Edits to a minibinder against a Streptomyces acetyltransferase

The target was an acetyltransferase from Streptomyces: MSKAASAEALLIRPRGSGDLAQAAAALVAVHEADGYPVEGVSQPEAWLSPSGLMAAWVAEQSGLIVGHVAISRPTGGRTGTLERLFVLPAARGRGAAERLIRVAEGFAQAHRLGLVLEVLAKDTAAIRLYRRLGWTETGRRTHHLDSGDSYPSLTFSAPSPAEPVGTA

The starting minibinder was: MESSSEQSRQYLVERFQKASAEEVADFMLNYHRITGNSRLLLFIFENYSEEIRKEILEEFRRRQ

Folding the sequences together gives this model.
């Protein structure tokens, strides 16, 4: 424990345009540590705003962005994709990824949006987290890179957002 | 992979050159305190002009 009152609040909040440089720096640090994303990130700010972006959030600790998540909906349907989820290694173990996922789930529920994701099979810690949070595996795929490399992946669906039911 | 990492670091250098010395100092101090890692910070810092580096160092001194 540091000698100062060092418990630093973790804040989850919407991403603003002023956050992109710091979010990109966090992404670069994650990539150097873990190799995420496997295709590399030559344009990190552009990568953080995928096609069909609906919303994004950051995890902040004492003014530093330590994590990120986004929801995209490129087709305009009733299903969004949770993606661009990462947390700095040094900030892990404080529940940031869980809180980011929960905020994204809340957004999807408020917009009556189903929520899905795809995760590489090798990312076992992420898979354990999604299962713990009640996400259900819906299929398996192969993620192909431009290099010709491929990675097995799993698809998941969030616990259903509240669907309108007749009287209850 | 190394080429991707070098490109992403260079992108950050160019992006942070548009930030104020106060914003850069905030980022660097918080990043180091939270991560304990200076490698990315040194890469960014060393790509500033000496004048801008002095401004950033002055901000560090103000926060001591």
């Amino acid at each position: 424990m540091s000698k100062a009152a060092s418990a630093e609040a973790l804040l989850i909040r919407p991403r603003g345009s002023g956050d992109l440089a710091q979010a990109a720096a966090a992404l670069v640090a994650v990539h150097e540590a873990d190799g995420y994303p496997v295709e590399g990130v030559s344009q990190p700010e552009a990568w953080l705003s995928p096609s069909g972006l609906m919303a994004a959030w950051v995890a902040e600790q004492s003014g530093l962005i330590v994590g990120h998540v986004a929801i995209s909906r490129p087709t305009g349907g009733r299903t969004g994709t949770l993606e661009r989820l990462f947390v700095l290694p040094a900030a892990r173990g404080r529940g940031a990824a869980e809180r980011l996922i929960r905020v994204a789930e809340g957004f999807a529920q408020a917009h009556r949006l189903g929520l899905v994701l795809e995760v590489l099979a090798k990312d076992t810690a992420a898979i354990r987290l999604y299962r713990r949070l009640g996400w259900t595996e819906t299929g398996r795929r192969t993620h192909h890179l431009d290099s010709g490399d491929s990675y097995p992946s799993l698809t998941f669906s969030a616990p259903s957002p509240a669907e309108p039911v007749g009287t209850a | 992979m190394e080429s991707s990492s070098e490109q992403s670091r260079q992108y950050l250098v160019e992006r942070f050159q548009k930030a104020s010395a106060e914003e850069v100092a905030d980022f660097m101090l918080n990043y180091h305190r939270i991560t304990g890692n200076s490698r990315l910070l040194l890469f960014i810092f060393e790509n500033y002009s000496e004048e801008i580096r002095k401004e950033i160092l002055e901000e560090f001194r103000r926060r001591q």

All structures and binding outcomes here are in silico predictions, not measurements.

With L12V, the binder was predicted to bind less avidly. L12, on the binder's first helix, had rested against target A24, A25 and V28, and the mutant could not be placed reliably. The shorter valine perhaps underfilled this hydrophobic patch.

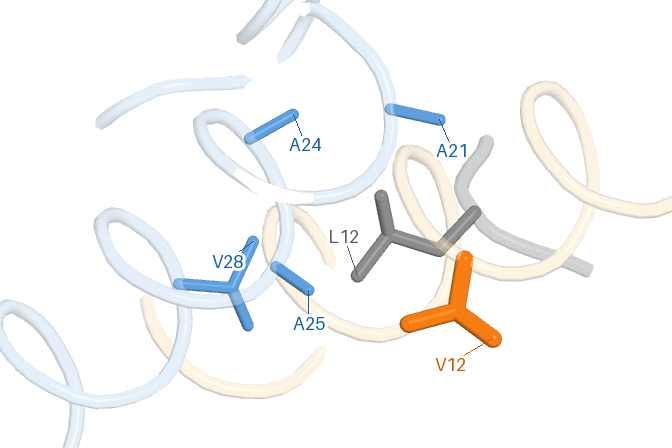
L12V overlaid on the earlier pose near target A24, A25 and V28, with the old side chain gray, the new one orange and target residues blue. Here and below, any dashes link polar atoms that lie close in one sampled model; the discussion ignores those that don't recur across predictions.

As I read the prediction, R9E with L12Y was a loss for binding, and the pose was again uncertain. Binder R9 had formed a salt bridge with target E32, which a glutamate would be expected to repel. Tyrosine may also have been too bulky for the leucine's site, so either edit could have been responsible.

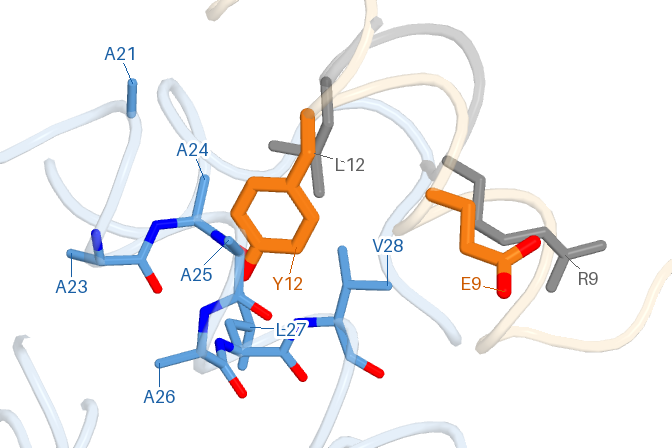
L12Y and R9E overlaid on the earlier pose, with target A24, A25 and V28.

Computed against the incumbent, still the starting design, S4L with S8F came out negative. On the first helix, binder S4 had grazed target H31, G40 and V41, and S8 had grazed V28, V41 and S42. No dependable pose emerged, possibly because there was little room for larger side chains.

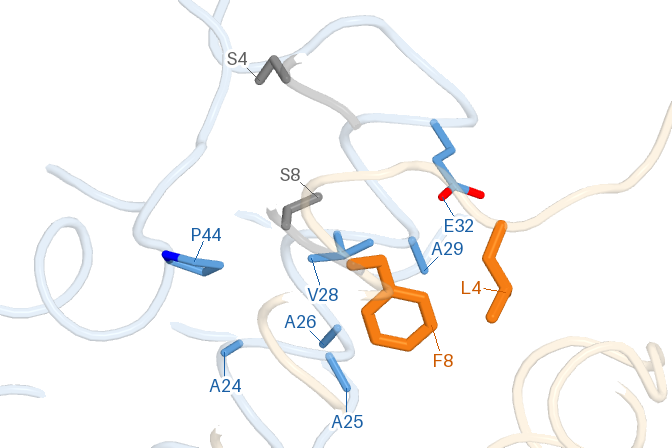
S8F and S4L overlaid on the earlier pose, with target V28, E32 and P44.

Predicted binding deteriorated after Y11S with L12V. Binder Y11 had lain across target Q43, P44 and E45, so these edits trimmed two neighboring contact residues at once. The mutant had no convincing placement, and the starting design stayed.

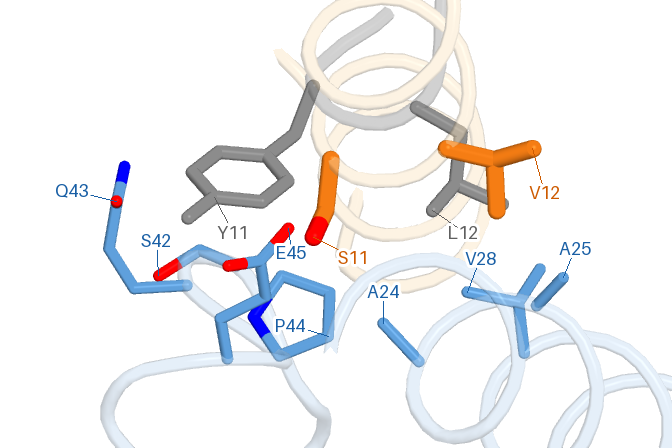
Y11S and L12V overlaid on the earlier pose, with target A24, A25, V28 and S42 through E45.

In silico, M1Q with S5R improved affinity over the incumbent. Binder S5 had only brushed target H31 and E32, whereas arginine hydrogen-bonded to their backbone and lay against E32. At the binder's tip, Q1 touched target V38 lightly where methionine had made no lasting contact. The arginine seemed the likelier contributor, though it was not isolated. Both edits were kept.

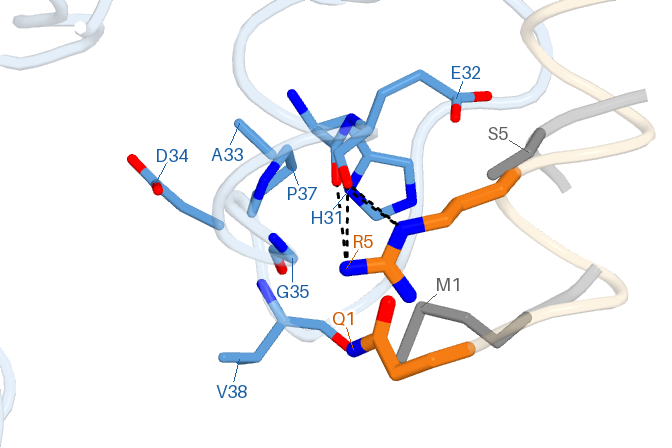
S5R and M1Q, with target H31, E32 and V38.

With S8A and L12V adopted, the target was expected to be held far more weakly. In the new incumbent, binder S8 met target V28, and L12 met A25 and V28. Both edits shrank side chains facing the same target helix, but the pose was too uncertain to show what that did.

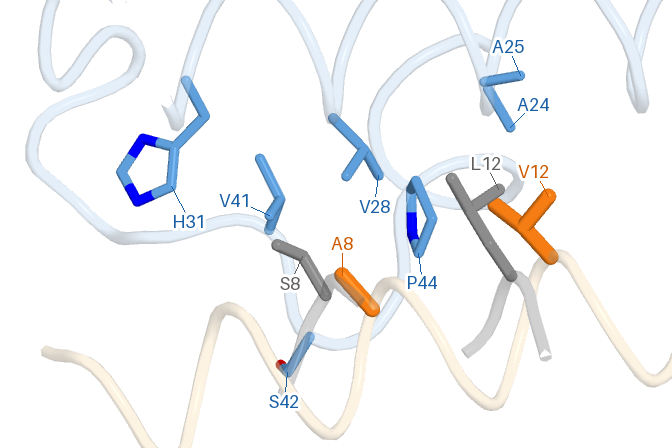
S8A and L12V, with target A24, A25, V28 and V41.

With L12V and R63Y, the modelled binder bound much less avidly and had no trustworthy pose. Binder R63, on the fourth helix, had made no persistent target contact. Suspicion therefore fell on shortening L12 beside target A25 and V28, although an indirect effect of the tyrosine remained possible.

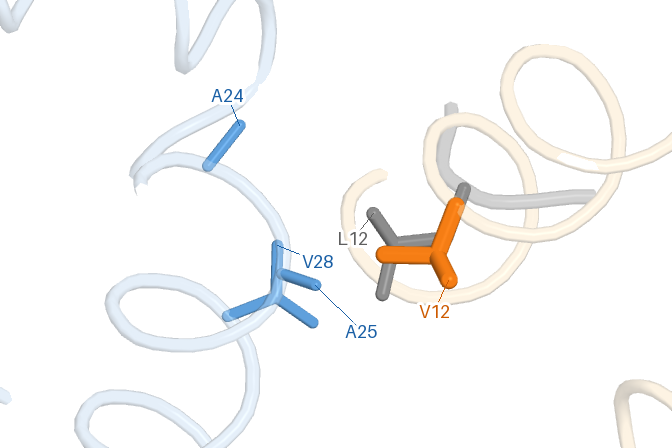
L12V, with target A24, A25 and V28.

To my eye, the prediction for S8D with R33K was a large loss, with no settled placement. Aspartate put a charge where binder S8 had met the hydrophobic target V28. On the second helix, lysine replaced an arginine that had hydrogen-bonded to the backbone of target S62. Either could have been costly.

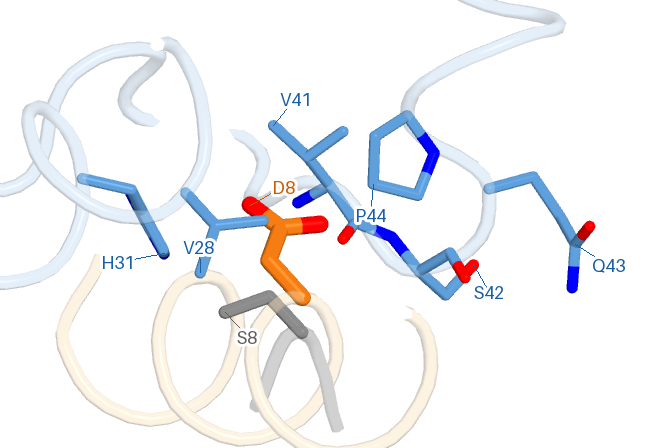
S8D overlaid on the earlier pose, with target V28, V41 and S42.

The computed outcome for Q1N with L12V was negative against the incumbent. Binder N1 lost the faint touch on target V38, while V12 still met A25 and V28 as leucine had. The contacts did little to explain the decline.

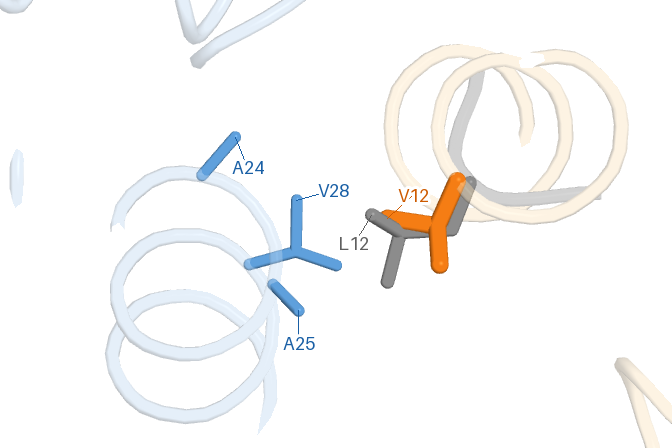
L12V, with target A24, A25 and V28.

Modelled binding improved after R15L with A19K. Binder L15 kept the arginine's contact with target A21 but gave up its salt bridge to E45. K19, in the following loop, skimmed A21 where alanine had made no steady contact. Binder F16 also gained target A25, while I34 lost V66. A nonpolar neighbor may have suited A21 well enough to offset the lost bridge. The pair was carried forward.

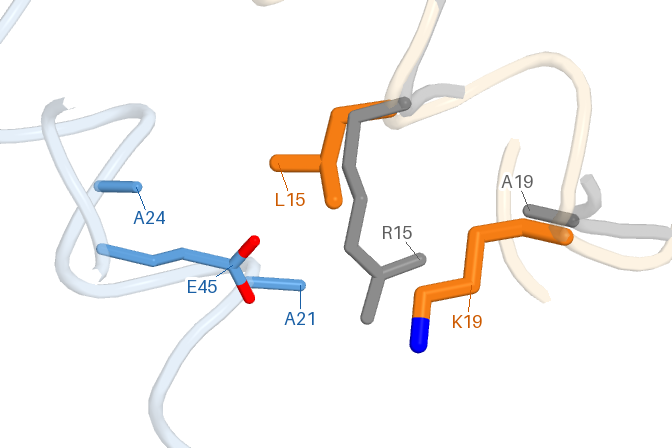
R15L and A19K, with target A21, A24 and E45.

In silico, the affinity of the F16M mutant declined relative to the incumbent. The binder's phenylalanine, at the end of the first helix, had sat against target A25, which methionine scarcely reached. A broad, rigid ring probably covered this small side chain better than a flexible chain could.

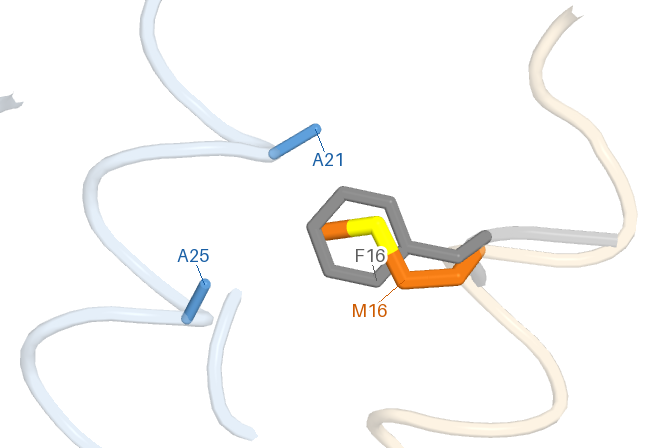
F16M, with target A21 and A25.

Were F27L and Y31M adopted, the predicted hold on the target would be far weaker. On the binder's second helix, F27 had covered target A25 and L64, and Y31 had covered A29 and L64. L27 met Q22 instead, and M31 only grazed A25 and L64. Binder I34 gained target V66 and L40 gained V28, but F16 lost A25 and T35 lost A90. Removing both rings apparently loosened the hydrophobic center of the interface.

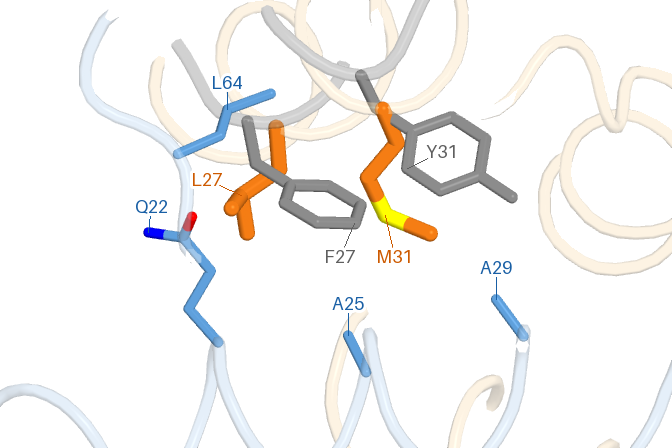
F27L and Y31M, with target Q22, A25, A29 and L64.

With R5V, the binder was predicted to bind more avidly. Valine surrendered the hydrogen bonds to the backbone of target H31 and E32 and only brushed E32. Elsewhere, binder S8 exchanged target V28 for V41, L12 gained A24 and F16 gained A21, while S4 lost a hydrogen bond to H31 and R9 lost its packing against E32. I inferred that the first helix had reseated favorably, so the arginine's bonds had been dispensable. V5 was retained.

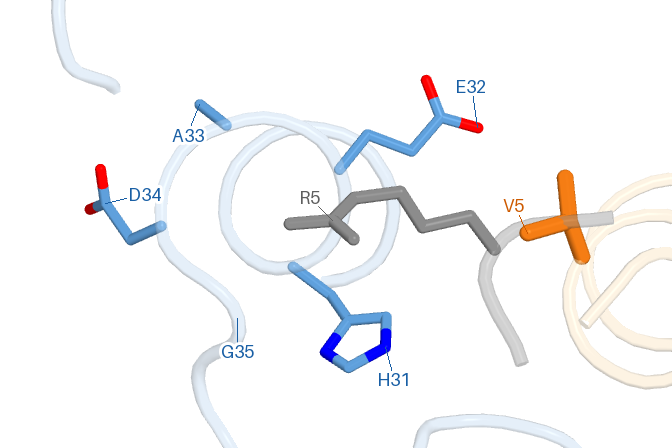
R5V, with target H31 and E32.

My reading of the prediction for S8H with F16Q was a heavy loss. Histidine added bulk where binder S8 met target V41, and glutamine put a polar group where F16 had covered A21 and A25. With no reliable pose, I could not apportion the effect.

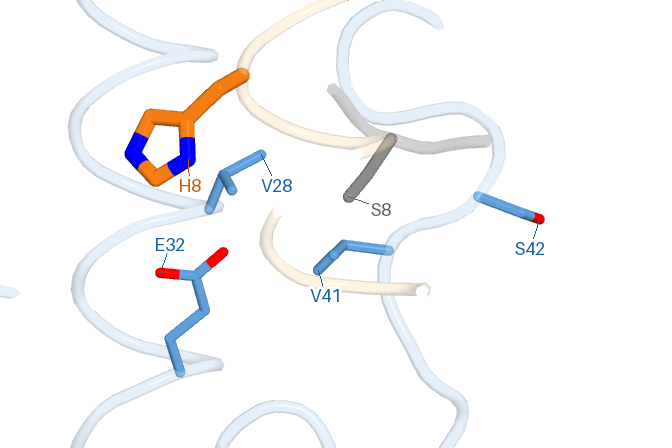
S8H overlaid on the earlier pose, with target V28, V41 and S42.

Computed against the incumbent, S8A with Y31F came out positive. Binder A8 kept target V41 and added P44, while F31 kept L64 and regained A29, which the incumbent's tyrosine no longer engaged. Each edit removed a hydroxyl beside nonpolar target residues, plausibly making burial easier. Both went forward.

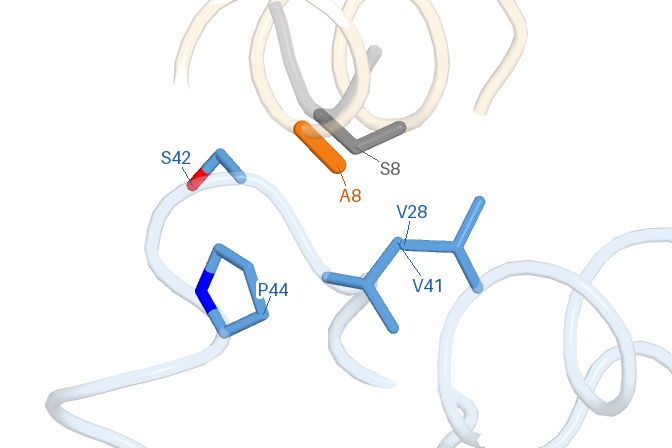
S8A, with target V28, V41 and P44.

Predicted binding improved after Y11S with L12V, the same pair that had hurt the starting design. Binder S11 kept only P44 of the tyrosine's target contacts, and V12 kept A24 and A25 but released V28. Binder F16 gained target Q22, while A8 lost P44 and S4 lost its hydrogen bonds to the backbone of V41 and S42. These mostly lost contacts did not explain the gain, though the intervening edits had perhaps seated the helix to suit smaller side chains. This mutant became the incumbent.

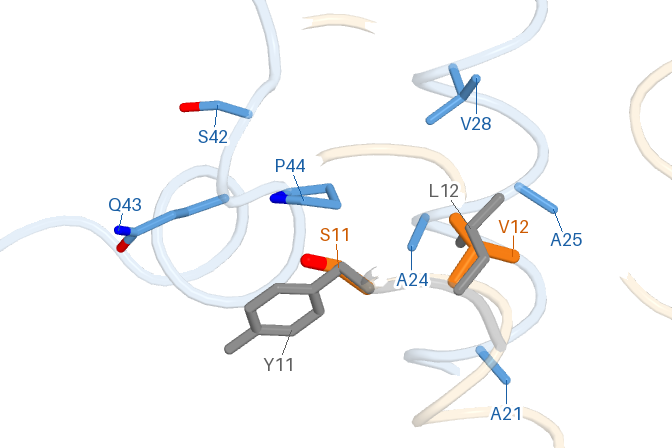
L12V and Y11S, with target A24, A25, V28 and P44.

In silico, L15H with R33K lowered affinity sharply. Binder H15 kept the leucine's contacts with target A21 and E45, and both it and S11 gained hydrogen bonds to E45. K33 lost the arginine's slight touch on target S62. The new bonds may not have repaid the cost of burying polar groups, but R33K had also appeared in an earlier large loss, so the cause was unresolved.

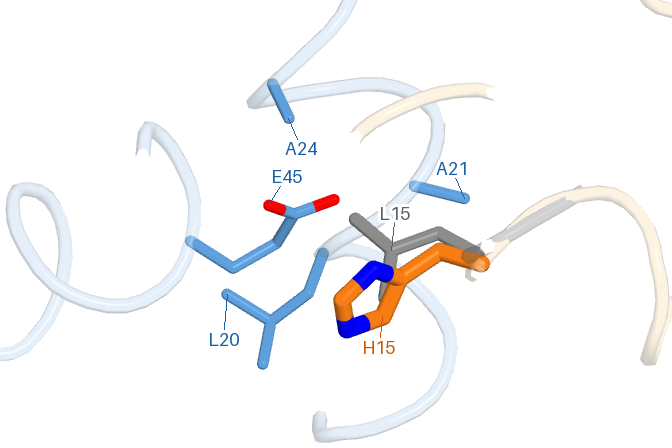
L15H, with target A21 and E45.

With A8K and R33W adopted, the target was expected to be held more weakly. Binder K8 left the alanine's site by target V41 to lie along V28, H31 and E32, hydrogen-bonding to H31, and V12 regained V28. W33 traded a faint contact with target S62 for one with S2. The added contacts did not account for the decline, and neither edit was kept.

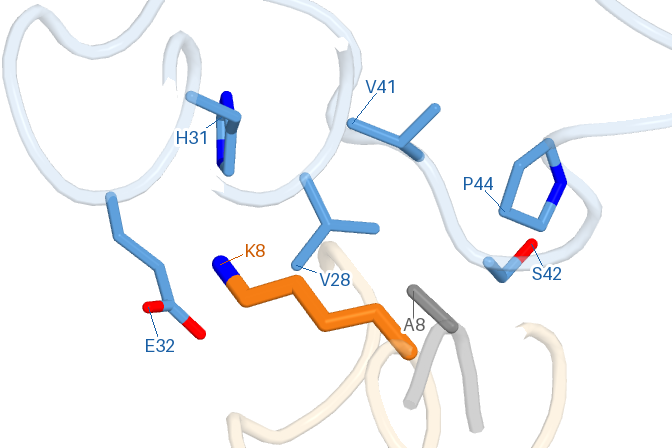
A8K, with target V28, H31, E32 and V41.

The best design overall carried M1Q, S5V, S8A, Y11S, L12V, R15L, A19K and Y31F. It was predicted to bind far better than the start, with a confidently modelled interface: QESSVEQARQSVVELFQKKSAEEVADFMLNFHRITGNSRLLLFIFENYSEEIRKEILEEFRRRQ

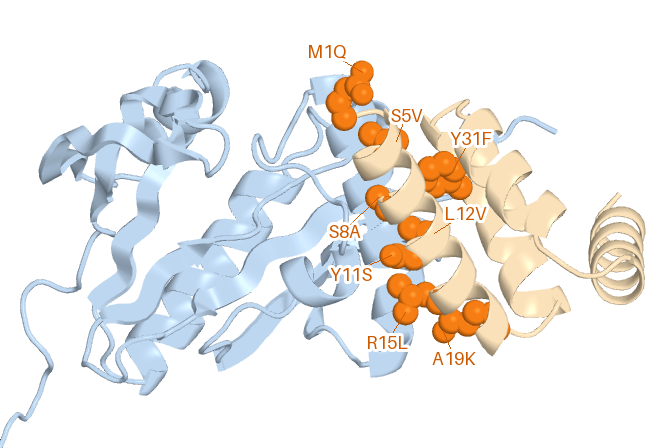
The final complex, with the target pale blue, the binder pale orange and side chains that differ from the start as orange spheres.

For this target, the predictions favored nonpolar cover over the alanine-rich helix from A21 to A29 and the nearby L64. Binder positions 16, 27 and 31 did best as phenylalanines, and replacing them with nonaromatic residues fared worse. Binder L15 against target A21, L40 against A25 and I34 against L64 extended that cover. Around it, the final model had binder R9 salt-bridged to target E32, and K19 and N30 hydrogen-bonded to the backbone of target G18 and S62.

Along the first helix, the predictions favored compact side chains, with valine at binder position 5 and alanine at 8, facing target V41. Serine at 11 and valine at 12 helped only as a pair in the later background, and before that leucine was preferred at 12. Bulk or charge at 8, an acid at 9 and replacement of R33 appeared only in losing mutants, always with another edit, so they are tentative things to avoid. Extra hydrogen bonds were no dependable guide to better predicted binding.